# Nanobody variants against translation initiation factor IF-1

Target, translation initiation factor IF-1: MVKDEKSKTLFEVEGAVTALLPAAEFRVKLDNEHEIICHVSGKVRRSKIRIIIGDRVLVEMSIYDRNAKKGRIIRRLKGTSDRTISK

Starting nanobody, numbered sequentially: EVQLVESGGGLVQAGGSLRLSCVASGIIVSEVAMAWYRQPPGNERDWVATIVSIFEIYADSVKGRFTVSRDNAKNTLYLQMNSLEPEDTATYYCWDEDNKIWGQGTLVTVSS

Predicted complex (target, then binder):
Amino acid sequence: MVKDEKSKTLFEVEGAVTALLPAAEFRVKLDNEHEIICHVSGKVRRSKIRIIIGDRVLVEMSIYDRNAKKGRIIRRLKGTSDRTISK
Amino acid sequence: EVQLVESGGGLVQAGGSLRLSCVASGIIVSEVAMAWYRQPPGNERDWVATIVSIFEIYADSVKGRFTVSRDNAKNTLYLQMNSLEPEDTATYYCWDEDNKIWGQGTLVTVSS
Repeated sequence: MVKDEKSKTLFEVEGAVTALLPAAEFRVKLDNEHEIICHVSGKVRRSKIRIIIGDRVLVEMSIYDRNAKKGRIIRRLKGTSDRTISK
Repeated sequence: EVQLVESGGGLVQAGGSLRLSCVASGIIVSEVAMAWYRQPPGNERDWVATIVSIFEIYADSVKGRFTVSRDNAKNTLYLQMNSLEPEDTATYYCWDEDNKIWGQGTLVTVSS
């Protein structure tokens, strides 16, 4: 979620982890099918959350990163089917 | 000098559709962050949608009903608005985030 003055300059997108890379980086395929390289946020790292291939993640990006090459994983998601569904 | 000119506003019944256009000059729309905002009567200007690089980002209130896009050959930003509701009534503004330029606005009125 965007925060603070100039709040419309950061945005969050969802994706799935497709590869684990050296130096604690991750390849993530976003829901718009673009692939980016992500590092984890300090909060995620301090939480000792293990991220593996197939995990869904929330990625923070800047509108000013015009190359759209890097993102920051700010949360591991439980998946949309977590609504376990109430039908 | 950067100029943004919106058009396509009008009166439409609830459930209807409308496409807004924002023709730009002085910039290339594919190279900047462009957005739509709206100002309901008597209220603050609210963010609606942003298109930047390969991303299209929407406010929760319009997600699934509105689509932002652009036509690079015409240097034009669009907002396709479907399933319109009376609460979508507002003046819609085109915004260039990089240069901090507003268009003049186009009024959309959705009747019940």

All structures and binding effects described here were computed, not measured.

## 1. Asparagine at 98

The first variant put asparagine in place of the nanobody's Asp98, a CDR3 residue that formed a salt bridge with the target's Arg66. It was predicted to bind worse than its parent, the starting design. No reliable pose emerged, but asparagine keeps aspartate's shape without its charge, so the charge probably mattered.

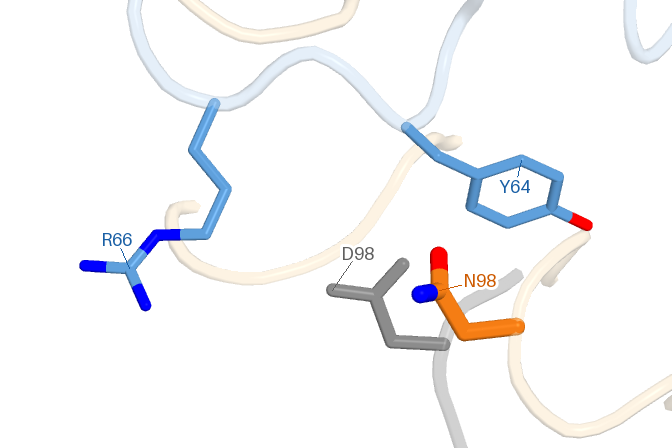
Asparagine in place of Asp98 near Tyr64 and Arg66, with the old side chain gray, the new one orange and target residues blue. These views use one predicted model apiece and draw its polar contacts as dashes; the discussion ignores those that don't recur across predictions.

## 2. Histidine at 54, methionine at 57

In CDR2, histidine replaced Ile54, which touched the target's His34 and made a backbone hydrogen bond to Asn32. Methionine replaced Ile57, which rested on the target's Phe11. This variant was a poorer predicted binder. Its placement was uncertain, and neither mutation could be singled out.

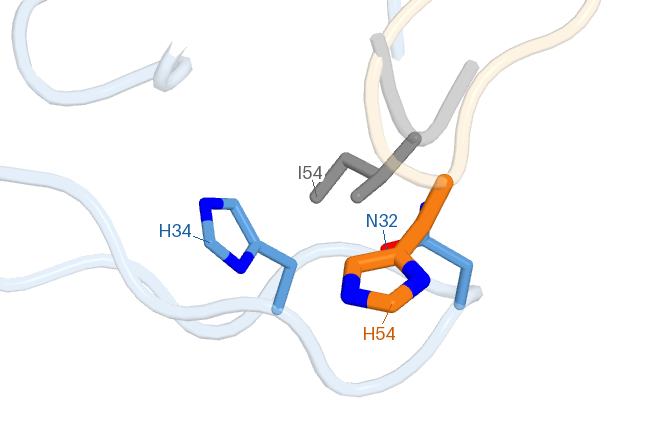
Histidine in place of Ile54, beside the target's Asn32 and His34.

## 3. Phenylalanine at 54, arginine at 98

Phenylalanine took the place of Ile54, beside the target's His34, and arginine that of Asp98, the partner of Arg66. Predicted binding was worse, with no dependable pose. Two arginines facing each other might well repel, although the phenylalanine could also have contributed.

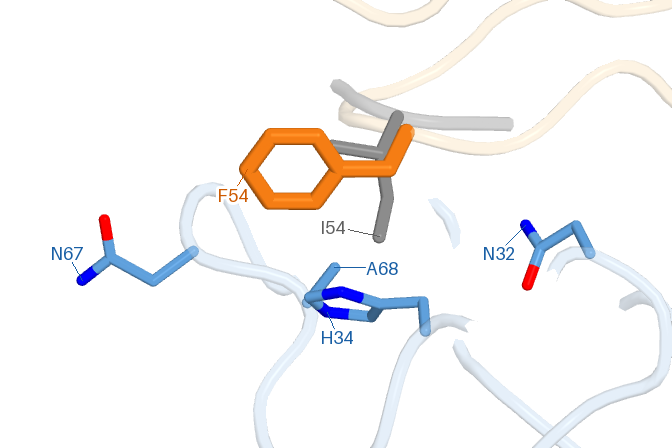
Phenylalanine in place of Ile54, with the target's Asn32, His34, Asn67 and Ala68.

## 4. Tyrosine at 54

Tyrosine in place of Ile54 again changed the side chain against the target's His34. The variant was predicted to bind about as well as the parent, which was kept. Tyr54 preserved the His34 contact and the backbone hydrogen bond, and leaned on Asn32 as the nanobody's Phe55 left it. CDR3 added contacts with the target's Tyr64. There was apparently room for a ring at 54, though this one brought no net benefit.

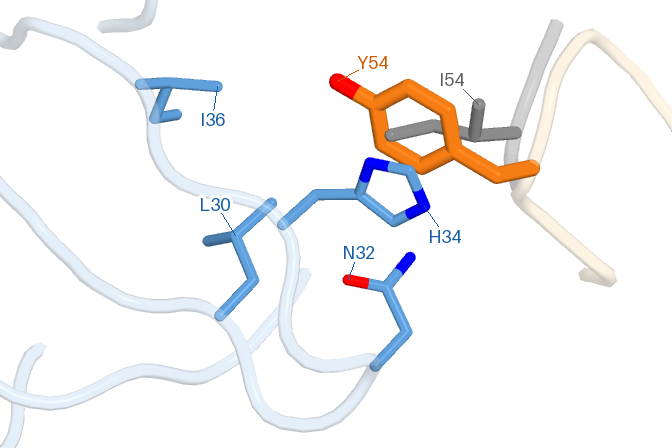
Tyrosine in place of Ile54, among the target's Leu30, Asn32, His34 and Ile36.

## 5. Isoleucine at 32

The nanobody's Val32, in CDR1, only grazed the target's Arg66 and was changed to isoleucine. Predicted binding was essentially unchanged, and the parent stayed. Ile32 remained just as peripheral, which probably explains the indifference, despite added CDR3 contacts with the target's Tyr64.

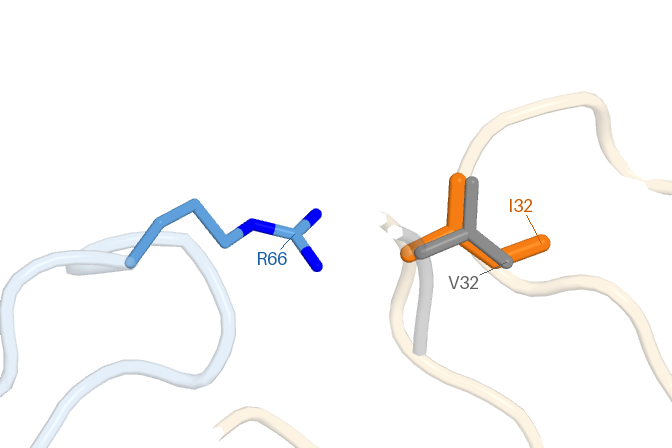
Isoleucine in place of Val32, near the target's Arg66.

## 6. Glutamine at 55

Glutamine replaced Phe55, whose ring lay against the target's Phe11, Val13, Leu30, Asn32, Met61 and Ala68. The result was a poorer predicted binder that could not be placed with confidence. This patch is mostly hydrophobic, and a polar amide would probably cover it less well than a ring.

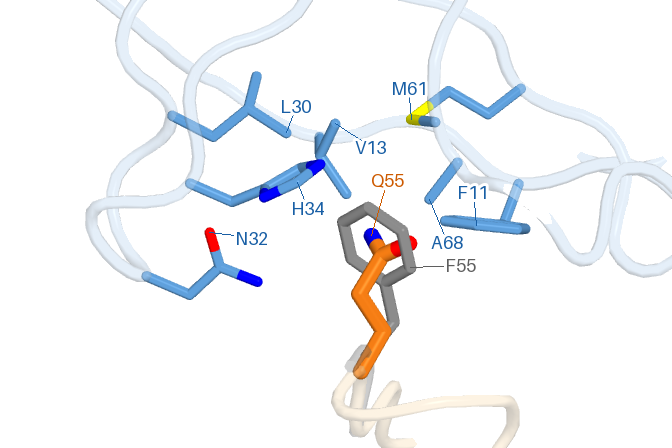
Glutamine in place of Phe55, laid onto the parent's pose by the target's Phe11, Val13, Leu30 and Met61.

## 7. Tyrosine at 97

In CDR3, Glu97 touched the target's Ile63 and hydrogen-bonded to Tyr64. With tyrosine in its place, the nanobody was predicted to bind about equally well, and the mutation was not kept. Tyr97 contacted Ile63 and Lys8 and hydrogen-bonded to the Lys8 backbone, seemingly an even trade for the bond to Tyr64.

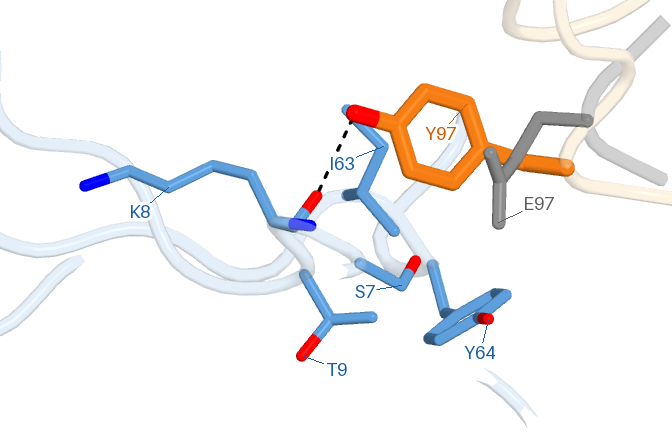
Tyrosine in place of Glu97, with the target's Lys8, Ile63 and Tyr64.

## 8. Glycine at 52, valine at 54

Glycine replaced Val52, which sat against the target's Ile63 and Arg66, and valine replaced Ile54, next to His34. The pair was predicted to bind worse and gave no trustworthy pose. Both mutations removed hydrophobic bulk, and glycine may also have loosened CDR2, but their effects were not separated.

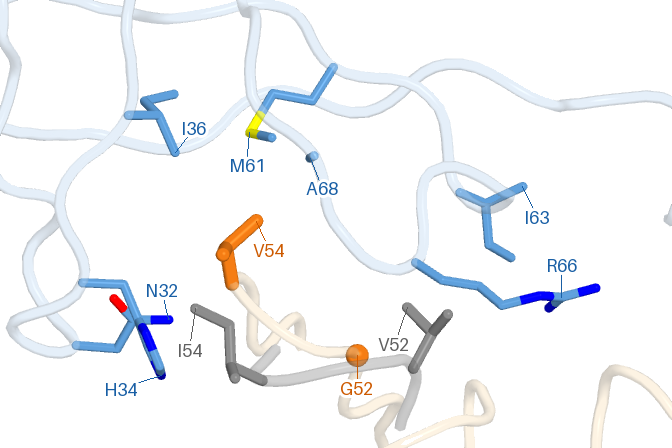
Glycine in place of Val52 and valine in place of Ile54, near the target's His34, Ile63 and Arg66.

## 9. Glutamine at 33 and 52

Glutamines replaced Ala33 in CDR1, which lightly brushed the target's Ile63 and Arg66, and Val52, which pressed on the same two residues. This too was a poorer predicted binder, with its position unresolved. Two longer, polar side chains may have crowded a spot previously filled by small nonpolar ones.

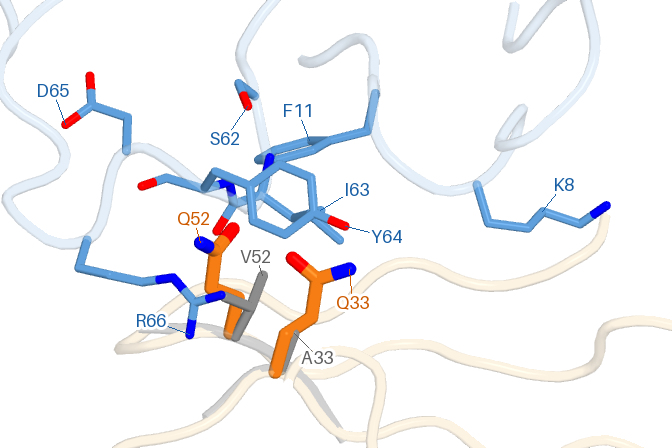
Glutamines in place of Ala33 and Val52, laid onto the parent's pose near the target's Ile63 and Arg66.

## 10. Tryptophan at 57

Tryptophan in place of Ile57 enlarged a side chain that contacted the target's Phe11. The variant was predicted to bind better and became the parent.

Trp57 kept the Phe11 contact and added a hydrogen bond to the backbone of Glu12. The nanobody's Trp47 and Thr50 also met Phe11, and Tyr37 reached the target's Ser7. In exchange, Phe55 left Phe11 and Ala68, and Ile54 lost its bond to Asn32. An indole plausibly suits this strand because it offers both a broad hydrophobic face and an NH for a backbone carbonyl.

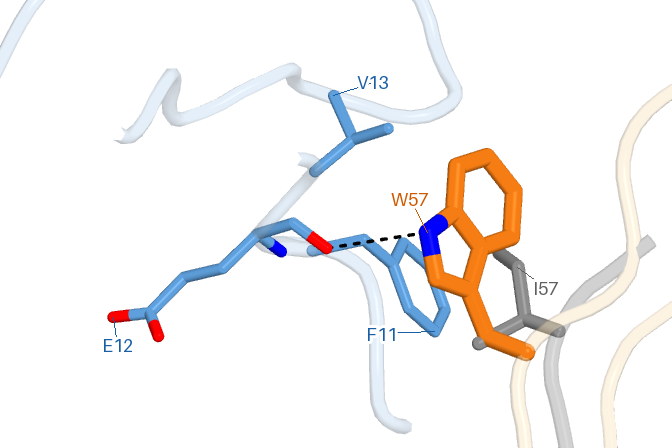
Tryptophan in place of Ile57, beside the target's Phe11, Glu12 and Val13.

## 11. Serine at 50

Serine replaced Thr50, a CDR2 residue now touching the target's Phe11. Predicted binding was far worse, and no reliable pose was found. The missing methyl group may have supported Phe11 or the local fold, though one contact hardly explains so large a loss.

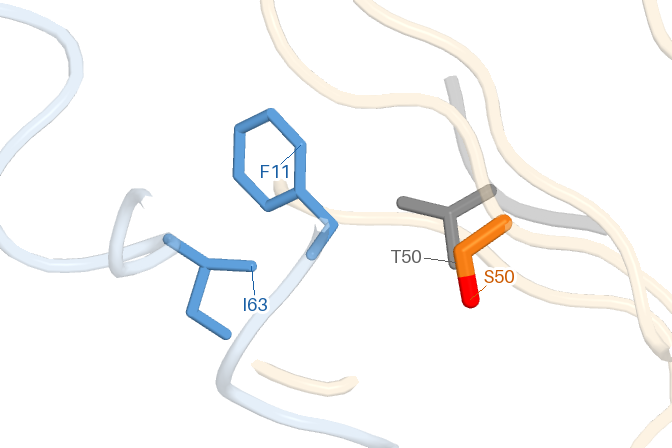
Serine in place of Thr50, near the target's Phe11 and Ile63.

## 12. Isoleucine at 52

Isoleucine in place of Val52 added one carbon against the target's Ile63 and Arg66. The variant was predicted to bind worse. Ile52 retained both contacts, but the nanobody's Ala33 lost touch with Ile63, suggesting that the extra bulk disturbed a close fit.

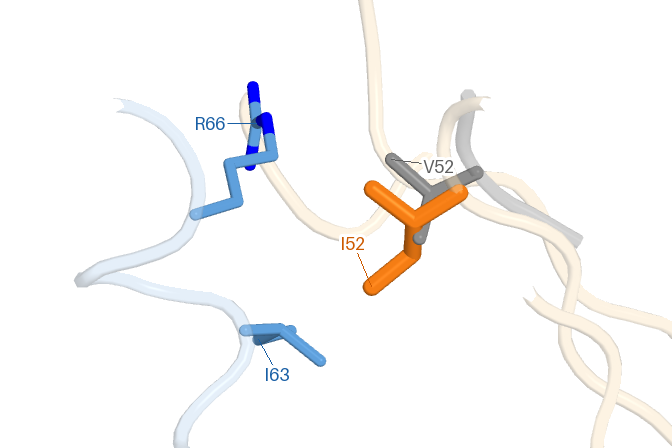
Isoleucine in place of Val52, against the target's Ile63 and Arg66.

## 13. Phenylalanine at 97, glutamate at 98

In this parent, Glu97 hydrogen-bonded to the target's Ser7 and Tyr64 and lay against Thr9, Ile63 and Tyr64. Phenylalanine replaced it, while glutamate replaced Asp98, the partner of Arg66. The variant was a far poorer predicted binder, without a credible pose. Phenylalanine cannot make those hydrogen bonds, and the longer acid may have misaligned the salt bridge; either could have been responsible.

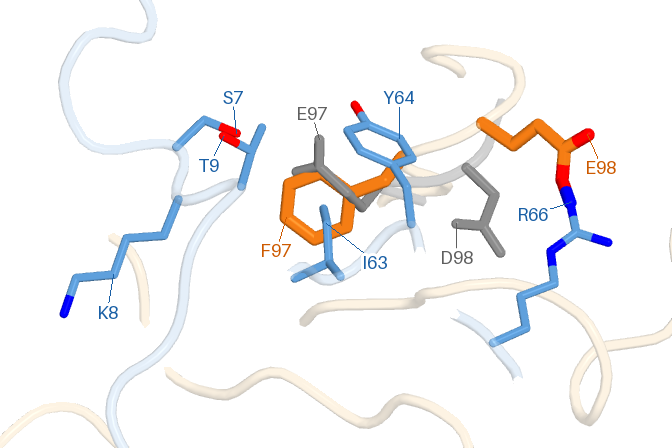
Phenylalanine in place of Glu97 and glutamate in place of Asp98, near the target's Ser7, Tyr64 and Arg66.

## 14. Threonine at 32, tryptophan at 54

Threonine replaced the nanobody's Val32, at the fringe of Arg66, and tryptophan replaced Ile54, which now touched only the target's His34. Together they were predicted to bind better, and both passed into the new parent.

Thr32 stayed peripheral, whereas Trp54 spread across Leu30, His34, Met61 and Arg66, restored the backbone hydrogen bond to Asn32 and bonded to the Arg66 backbone. Trp57 also reached Val13 and Met61, and Ala33 met Arg66, while Glu97 left Ile63. The contacts pointed to the tryptophan, but neither mutation was tried alone.

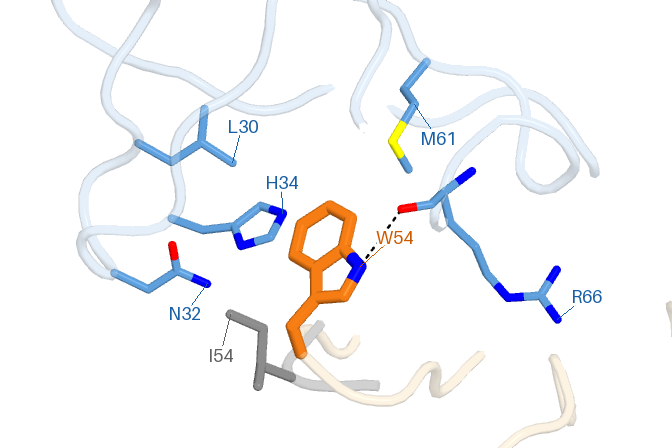
Tryptophan in place of Ile54, among the target's Leu30, Asn32, His34, Met61 and Arg66.

## 15. Tyrosine at 97 in the current parent

Tyrosine again replaced Glu97, which here hydrogen-bonded to the target's Ser7 and Tyr64 and touched Thr9. This time the variant was a better predicted binder, and it became the parent.

As in variant 7, Tyr97 contacted Lys8 and Ile63 and bonded to the Lys8 backbone, but it now reached Phe11 too. Elsewhere, Phe55 left the target's Asn32. The intervening mutations may have seated the nanobody so that the ring could cover more hydrophobic surface, turning an even trade into a gain.

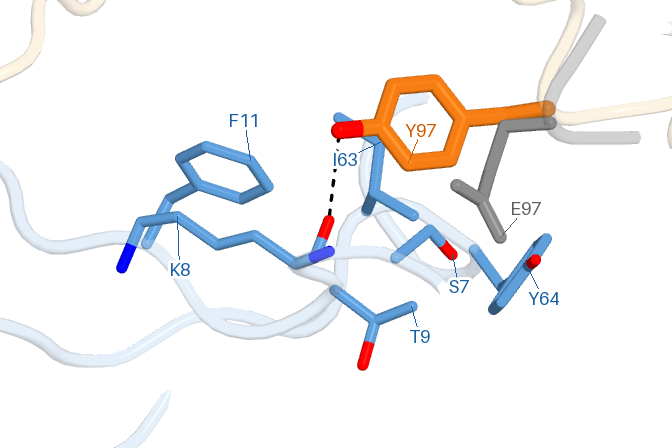
Tyrosine in place of Glu97, with the target's Lys8, Phe11 and Ile63.

## 16. Phenylalanine at 50

Phenylalanine took the place of Thr50, against the target's Phe11. The variant was predicted to bind far worse and had no well-defined pose. With Trp47, Trp57 and Tyr97 already around Phe11, another ring probably had no room. Since serine also fared badly, this position seemed to need something close to threonine's size and shape.

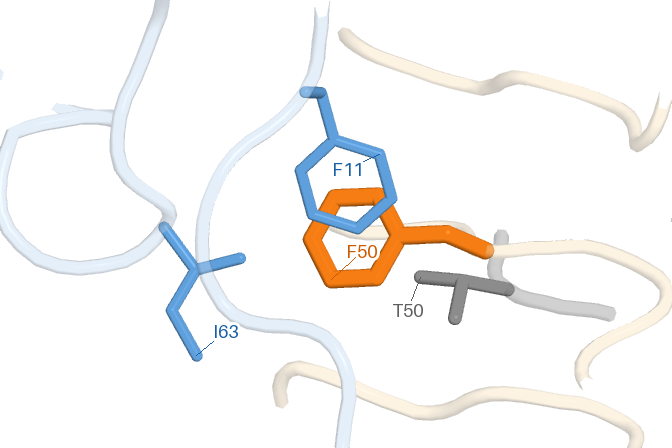
Phenylalanine in place of Thr50, near the target's Phe11 and Ile63.

## 17. Tryptophan at 33

Ala33, by now settled against the target's Ile63 and Arg66, was changed to tryptophan. A far poorer predicted binder resulted, again of uncertain placement. An indole was probably too large for the space that a methyl group had occupied.

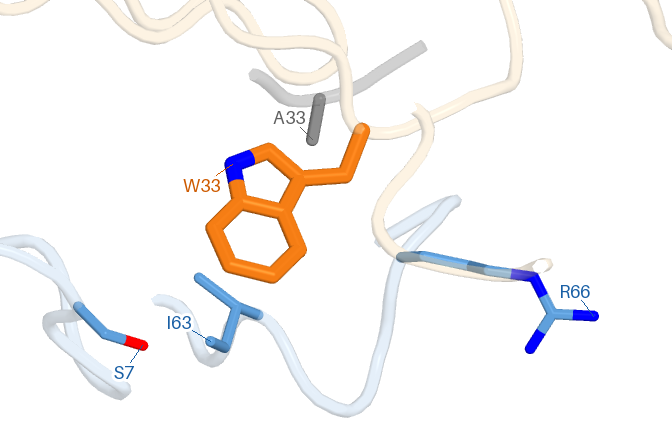
Tryptophan in place of Ala33, with the target's Ser7, Ile63 and Arg66.

## 18. Threonine at 54

Threonine replaced Trp54, which in this parent contacted the target's Leu30, His34, Ile36, Met61 and Arg66 and hydrogen-bonded to Asn32 and the Arg66 backbone. Predicted binding was far worse.

The pose shifted, leaving Thr54 only skimming Asn32. Phe55 regained Asn32, but Ala33 lost Arg66, Trp57 lost Met61 and Trp95 lost Ser7. Trp54 thus appeared to anchor the wider interface, as a small polar residue could not.

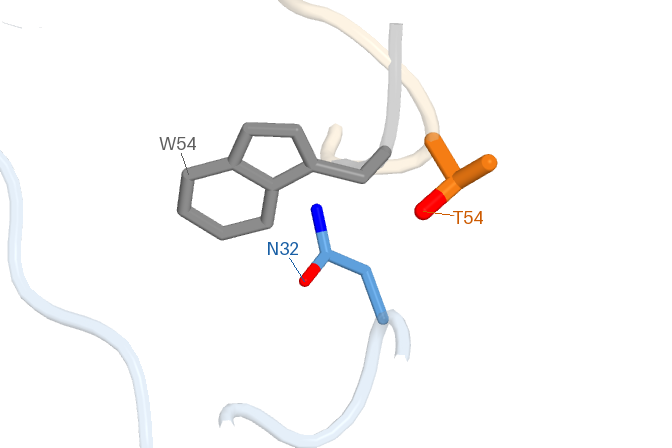
Threonine in place of Trp54 near the target's Asn32, with the parent laid onto the new pose.

## What IF-1 wants from a binder

The best design was variant 15, carrying Thr32, Trp54, Trp57 and Tyr97. It was predicted to bind far better than the starting nanobody, although its modelled interface was only moderately confident.

Final nanobody: EVQLVESGGGLVQAGGSLRLSCVASGIIVSETAMAWYRQPPGNERDWVATIVSWFEWYADSVKGRFTVSRDNAKNTLYLQMNSLEPEDTATYYCWDYDNKIWGQGTLVTVSS

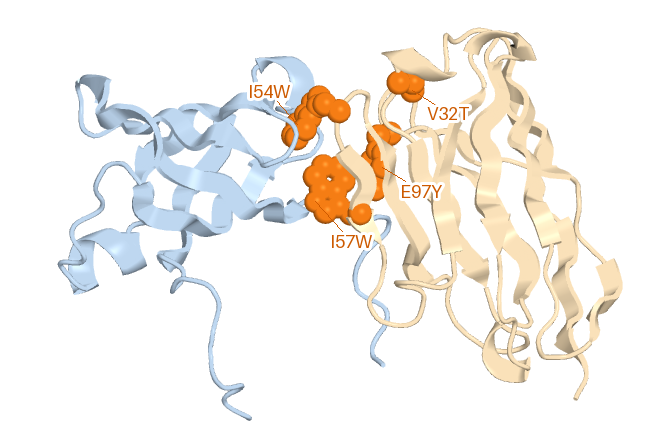
The final complex, with the target pale blue, the nanobody pale orange and side chains that differ from the start as orange spheres.

The predictions favored aromatic side chains that cover hydrophobic surface and also hydrogen-bond to the target's backbone. Trp54 did this between Leu30, His34, Ile36, Met61 and Arg66, and Trp57 along Phe11 to Val13. Tyr97 did it by Lys8, Phe11 and Ile63, but helped only once the other mutations were present. Phe55 supplied a further ring against Val13 and Leu30, while the framework's Tyr37 and Trp47, with Trp95 in CDR3, met the target's Ser7, Lys8 and Phe11.

Between these large residues, the predictions favored compact ones: Thr50 against the target's Phe11, and Ala33 and Val52 against Ile63 and Arg66. They also favored keeping Asp98 opposite Arg66, whereas nanobody position 32 appeared tolerant. They argued against added bulk at 33, 50 or 52, trimming Thr50, giving up the rings at 54 or 55 for threonine or glutamine, and removing the negative charge at 98.